Substitutions in a nanobody against a DUF2750 domain-containing protein

The target is a DUF2750 domain-containing protein from Oceanospirillaceae.

Target sequence: MRFTPYDEEYAAVPELRGAELLDYFLLRAFETEEVWSLREGKDWMIRDASEHRVMSLWPYKRYASDAALDIWQSGRPDAVALEYFLEDIIPELIADNILFDVMPRNGETGFLISPQKLASIFEGMMDAGEYRLDG

Starting nanobody binder, numbered sequentially along the chain: QVQLVESGGGLVQPGGSLRLSCAASRSLSSFTSVGWYRQAPGKERESVASHILGLFSDYADSVKGRFTISRDNAKNTVYLQMNSLKPEDTAVYYCTTLDRDTYSTSWGQGTQVTVSS

The predicted pose of the binder on its target:
Amino acid sequence: MRFTPYDEEYAAVPELRGAELLDYFLLRAFETEEVWSLREGKDWMIRDASEHRVMSLWPYKRYASDAALDIWQSGRPDAVALEYFLEDIIPELIADNILFDVMPRNGETGFLISPQKLASIFEGMMDAGEYRLDG
Amino acid sequence: QVQLVESGGGLVQPGGSLRLSCAASRSLSSFTSVGWYRQAPGKERESVASHILGLFSDYADSVKGRFTISRDNAKNTVYLQMNSLKPEDTAVYYCTTLDRDTYSTSWGQGTQVTVSS
């Protein structure tokens, strides 16, 4: 199981647009079973983005590190297991009306998505995988 | 539901070549990812090669430089060209897809590749 992007993959990330950013994140985070973001101290970094408060998500440390070195220098890359993310982190973010900014890169906003929708997608992916293995 | 039909597996000597094919029942543009996994006896399935979002191809380190994924969009078919085959490549090879809209994974029934003297 790979925990860093391939060179060709990394070079192609700037070309991802719109829903492709979400698609890429889902693919890689589901494969690794972990999600990367930035911390400020003990808390997750939450930012204002127009009319929303957002938490950034990446599938690999490399992307979170790039963002921290570029424009979010107070942030420290950190990961959580996908199961913990879905069970413990997402419910708290729903209560606080926080959105996810998925795959921001090169100073550009990624794909904005609600925690409810993202959790629903991951749960669907996990169910399909479990059913396929049993079938 | 998408149907995936693999072909092209078989018995080959070390150093030989095979080309696997996977015919999909839908356009390849409907998938976030198309690719190949393999499973050797007693081992976990592992990704071999994938073509992601029509933008890039990924390869496992163990096959990079020897295997090439390609596709023919007009035929809804994905290929895996396997060169310089080694006994360690012996496995059942599965075609896989990830649906762009539902994020469901689909798998073919698999094709056996055996590399042996």

All structures and changes in binding described here are computed predictions, and none has been confirmed by measurement.

1. Binder Y59, in CDR2, makes a backbone hydrogen bond with target Y6. What happens when Y59F removes its hydroxyl group? Prediction: binding is essentially unchanged, and the starting design remains the current lead. F59 only grazes target Y6, which suggests that neither the hydroxyl nor a close contact here matters much.

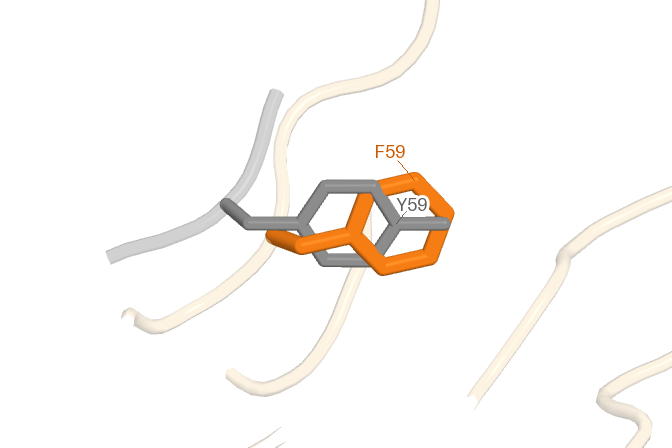
Close-up of Y59F, with no target residue near enough to be drawn; in the close-ups, the old side chain is gray, the new one orange and target residues blue. In every panel, a dashed line is a polar contact in that particular model; the text follows the consensus of the predictions, so the two can differ.

2. Binder L55, in CDR2, only brushes target L16, while T105, in CDR3, has no lasting contact with the target. How do L55K and T105F fare together? Prediction: the design ranks better and becomes the current lead, carrying both substitutions forward. K55 rests against target L16 and forms a salt bridge with target E20, while F105 lies against target F30. Both the charge pairing and the aromatic contact could help, but this trial cannot separate their contributions.

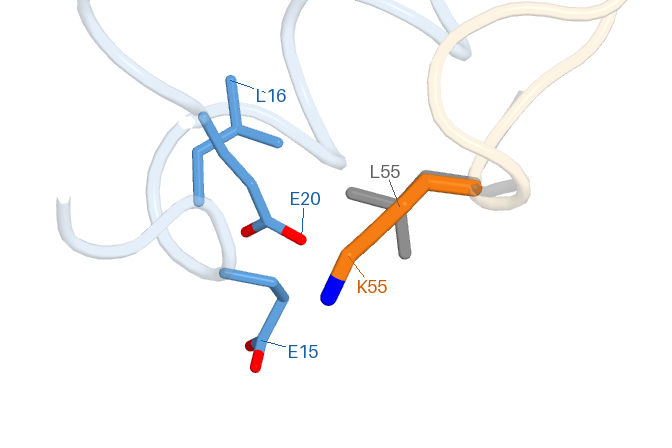
Close-up of L55K with target E15, L16 and E20.

3. Binder D58, in CDR2, touches target Y6 and forms a salt bridge with target R28, but also lies near the like charge of target E9. What does D58Y do to this balance? Prediction: the variant binds more weakly and is set aside. Y58 leans on target Y6 and R28, with neither the repulsion nor the salt bridge. Some contacts appear elsewhere, while binder L98 loses target L27. The charge pairing with R28 is probably worth more than relief from E9.

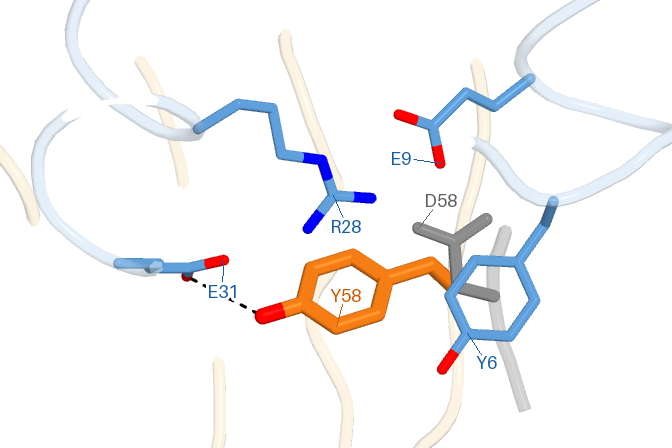
Close-up of D58Y with target Y6, E9, R28 and E31.

4. In the current lead, binder Y59 scarcely reaches target Y6, and Y103, in CDR3, sits against target L26, I121 and M125. What follows from combining Y59W and Y103I? Prediction: the design ranks far worse, and neither substitution is kept. The complex cannot be modelled reliably, so there are no new contacts to inspect. Isoleucine may be too short to cover the hydrophobic patch under Y103, but the bulkier W59 could also be responsible.

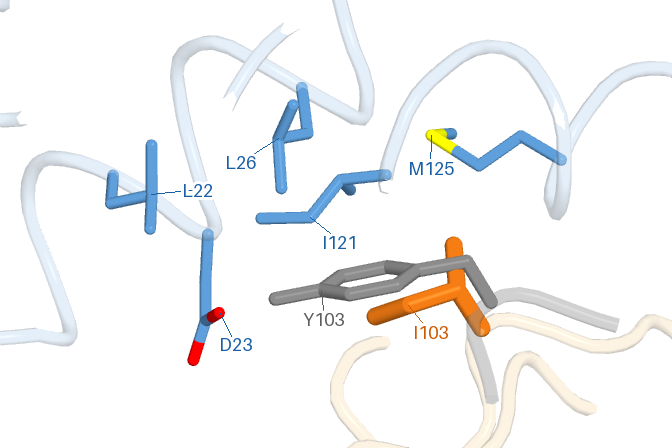
Close-up of Y103I with target L22, D23, L26, I121 and M125.

5. What if binder Y103, resting on target L26, I121 and M125, is changed alone, by Y103W? Prediction: the variant ranks about the same, so the current lead stays. W103 keeps target L26 and M125 and exchanges I121 for L27. Nearby, binder T32, L98 and F105 lose their contacts with target D23, L27 and F30, respectively. Another large aromatic side chain seems to fit, though what it adds may be offset by these losses.

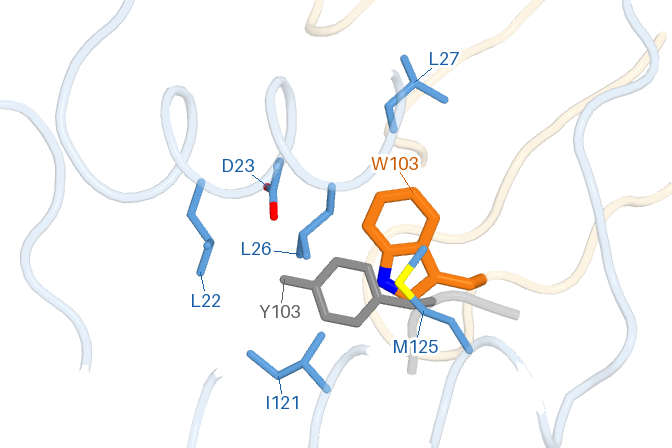
Close-up of Y103W with target L22, D23, L26, L27, I121 and M125.

6. Binder L53, in CDR2, lies against target E20. How does the longer, unbranched side chain of L53M compare? Prediction: binding is reduced, and leucine is retained. M53 reaches target L16 and Y24 as well as E20, so the contacts do not explain the decline. One possibility is that a more flexible side chain costs more to hold in place.

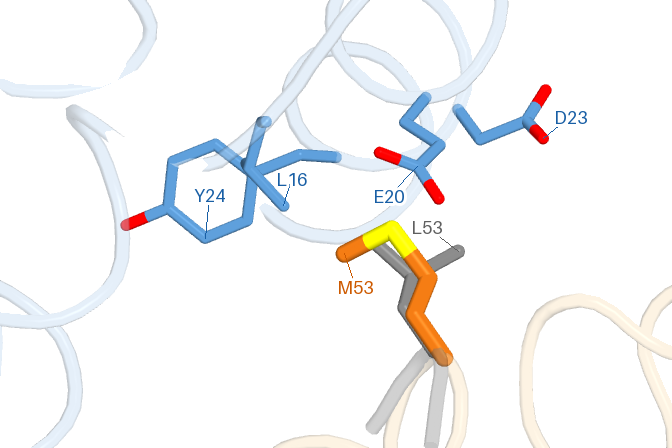
Close-up of L53M with target L16, E20, D23 and Y24.

7. Binder T32, in CDR1, touches target D23 and L27. What is the effect of T32S, which keeps the hydroxyl but removes a methyl group? Prediction: the design ranks lower and is not carried forward. S32 still meets target D23 but no longer reaches L27. Binder R100 also loses its salt bridge with target D23, although binder D61 gains one with target R2. The methyl group probably provides useful nonpolar contact and may help keep its neighbors in position.

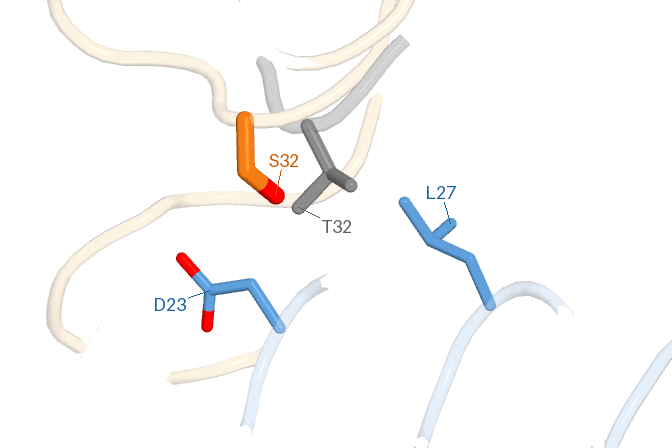
Close-up of T32S with target D23 and L27.

8. Binder Y103 covers target L26, I121 and M125. How does the design respond when Y103A trims it to a methyl group? Prediction: the variant binds far more weakly, and the current lead keeps its tyrosine. No trustworthy arrangement of the complex emerges. Since this substitution stands alone and tryptophan is tolerated, the patch appears to need a large side chain, probably an aromatic one. That makes Y103I a plausible, though unproven, cause of the result in trial 4.

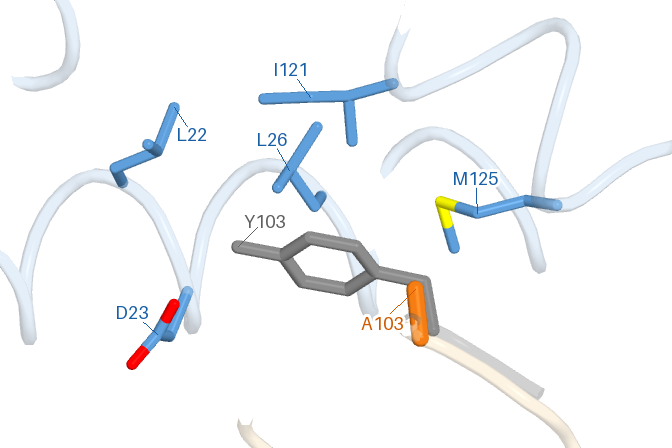
Close-up of Y103A, laid onto the earlier design's pose, with target L22, D23, L26, I121 and M125.

9. Binder R100, in CDR3, forms a salt bridge with target D23. Where does R100H leave the design? Prediction: it ranks worse, so arginine stays. H100 makes a hydrogen bond to target D23 in place of the salt bridge, and contacts gained elsewhere do not make up the difference. Histidine is shorter and mostly uncharged at neutral pH, which likely makes it a poorer partner for this acidic residue.

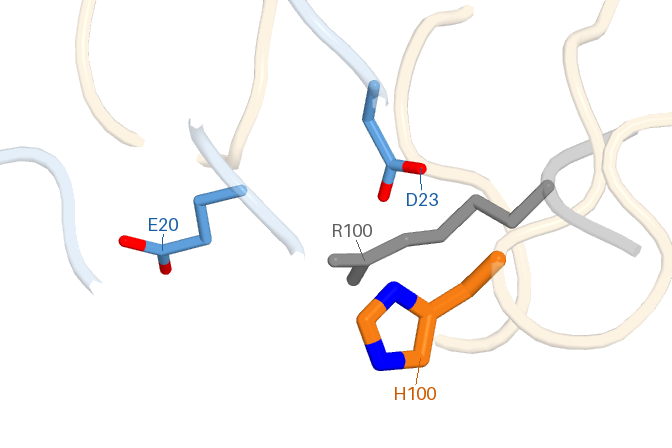
Close-up of R100H with target E20 and D23.

10. Binder T32 sits against target D23 and L27. What happens with T32I, which keeps the branched shape but replaces the hydroxyl with an ethyl group? Prediction: the design binds far more tightly and becomes the current lead. I32 touches the same target residues, and binder L53 gains contact with target L16. So small a change in contacts does not by itself explain so large a gain. Still, the order of serine, threonine and isoleucine suggests that more nonpolar bulk fills this site better.

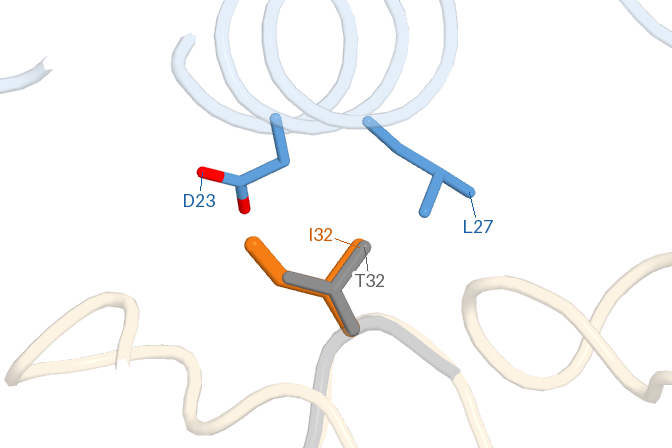
Close-up of T32I with target D23 and L27.

11. Binder I52, in CDR2, rests on target L27. How does the target respond to the negative charge introduced by I52E? Prediction: binding is greatly reduced, and the substitution is dropped. E52 still touches target L27 and forms a salt bridge with target R28, but it comes close to the like charge of target E31. Binder L53 also loses contact with target E20. That repulsion, and the cost of placing a charge against a leucine, probably outweigh the new salt bridge.

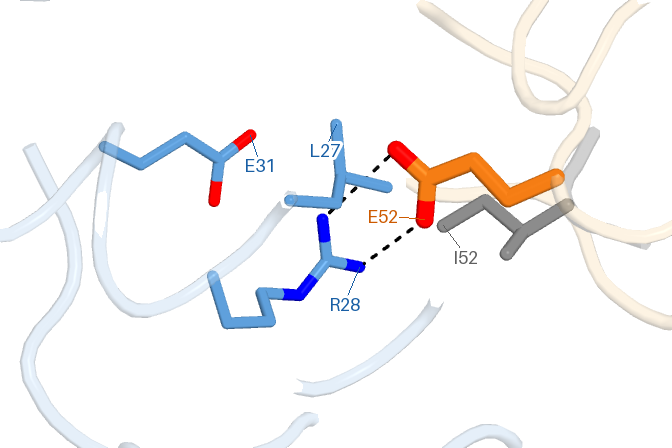
Close-up of I52E with target L27, R28 and E31.

12. Binder L53 now touches target L16, E20 and Y24. What comes of placing an aromatic ring there with L53F? Prediction: the variant ranks lower, leaving the current lead in place. F53 keeps those contacts and adds target D23, and binder Y103 gains a hydrogen bond to that residue. However, binder I32, F56 and F105 lose target L27, Y24 and M125, respectively. The ring may disturb the surrounding fit, and together with the methionine result this suggests that leucine's shape suits the site.

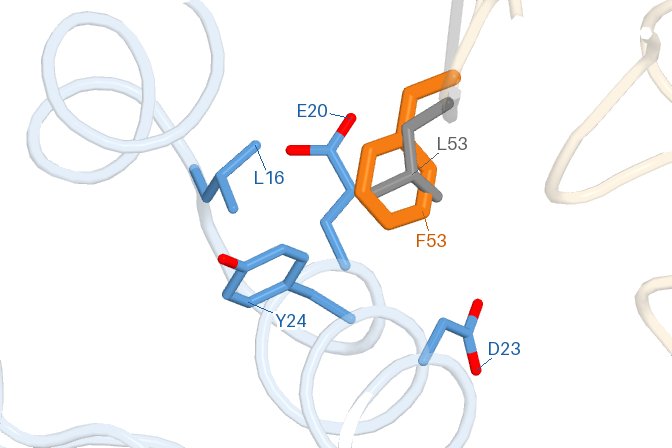
Close-up of L53F with target L16, E20, D23 and Y24.

13. In CDR2, binder L53 meets target L16, E20 and Y24, while F56 lies across target E9, A12 and Y24. What do L53I and F56P do together? Prediction: the design ranks far worse, and both substitutions are discarded. The placement of the binder is too uncertain for its contacts to be read. Proline removes an aromatic surface and constrains the backbone, while isoleucine branches closer to the backbone than leucine does. Either could upset the loop, and their effects cannot be told apart.

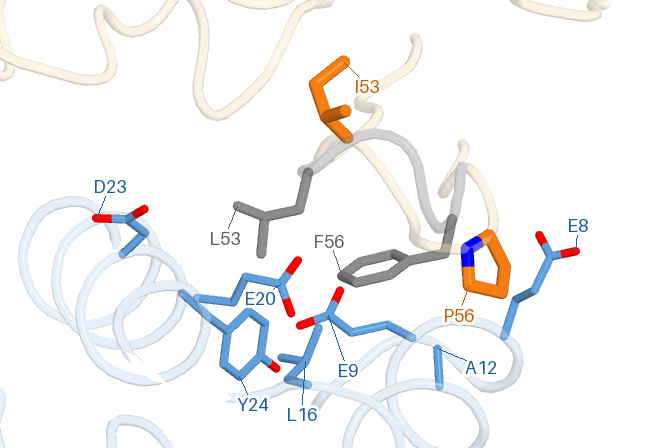
Close-up of L53I and F56P, laid onto the earlier design's pose, with target E8, E9, A12, L16, E20, D23 and Y24.

14. Binder L98, in CDR3, touches target L27. How does the larger side chain of L98F fare? Prediction: binding is improved, and this design becomes the current lead. F98 spans target L27 and M125. Around it, binder F105 moves from target M125 to L27, binder I32 loses L27, and binder Y103 gains a hydrogen bond to target D23. The ring likely covers this hydrophobic surface more fully than leucine can.

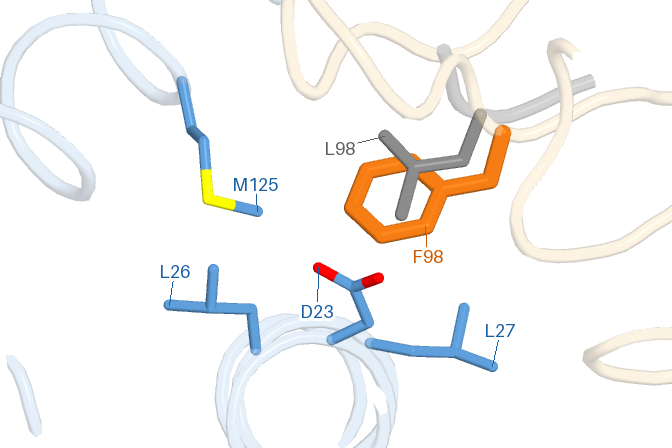
Close-up of L98F with target D23, L26, L27 and M125.

15. Binder D58 touches target Y6 and pairs with target R28, close to the like charge of target E9. What if D58E keeps the charge but lengthens the side chain? Prediction: the variant binds more weakly, and aspartate is retained. E58 has the same interactions, so its own contacts do not account for the result. Elsewhere, binder L53 shifts from target L16 to Y24, and binder K55 trades close packing with target E20 for L16. The extra length may nudge CDR2 into a less favorable position.

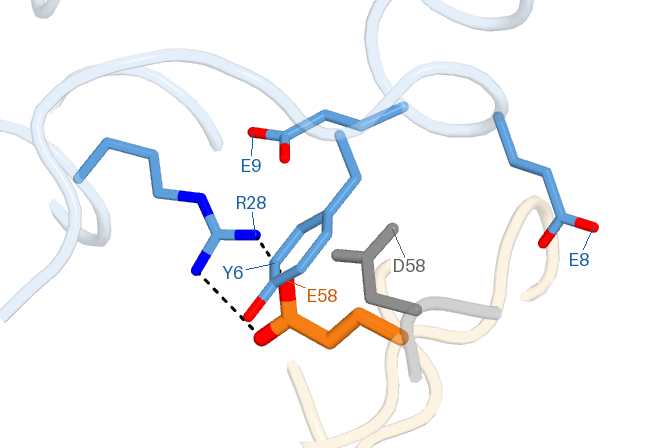
Close-up of D58E with target Y6, E8, E9 and R28.

The best design overall is the one from trial 14, which carries T32I, L55K, L98F and T105F. It ranks far higher than the starting nanobody, and its interface is predicted with confidence.

Final sequence: QVQLVESGGGLVQPGGSLRLSCAASRSLSSFISVGWYRQAPGKERESVASHILGKFSDYADSVKGRFTISRDNAKNTVYLQMNSLKPEDTAVYYCTTFDRDTYSFSWGQGTQVTVSS

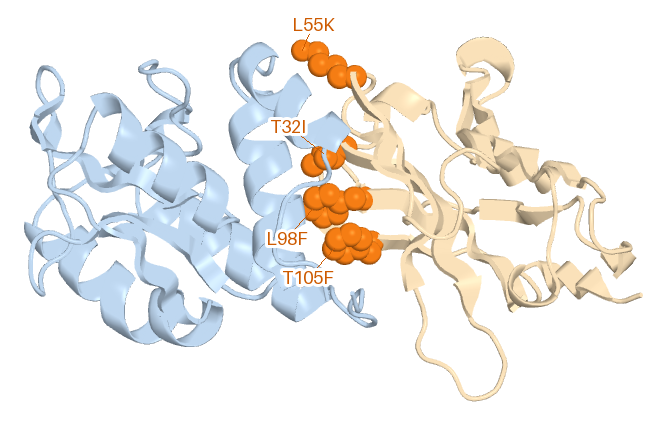
The whole final complex, with the target in pale blue, the binder in pale orange and the side chains that differ from the start as orange spheres.

Against this target, the predictions favor broad nonpolar coverage of the helical surface formed by target L26, L27, F30, I121 and M125. On the binder, that means a large aromatic side chain at 103, either tyrosine or tryptophan, phenylalanine at 98 and a hydrophobic residue such as isoleucine at 52. Isoleucine at binder position 32, beside target D23, gives the largest predicted gain from a single substitution, and leucine is preferred at 53, against target L16 and E20. Binder F56 covers target E9, A12 and Y24, though its importance is not tested alone.

The predictions also favor well-placed charges, with binder R100 facing target D23 and the short, acidic binder D58 facing target R28. Binder K55, paired with target E20, and binder F105, on target L27 and F30, are supported only in combination. They argue against shrinking binder positions 32 or 103, putting an acid at 52 near target E31, using methionine or phenylalanine at 53, and removing the charge at 58 or 100. Even a like-for-like charge at 58 ranks lower when its side chain is longer.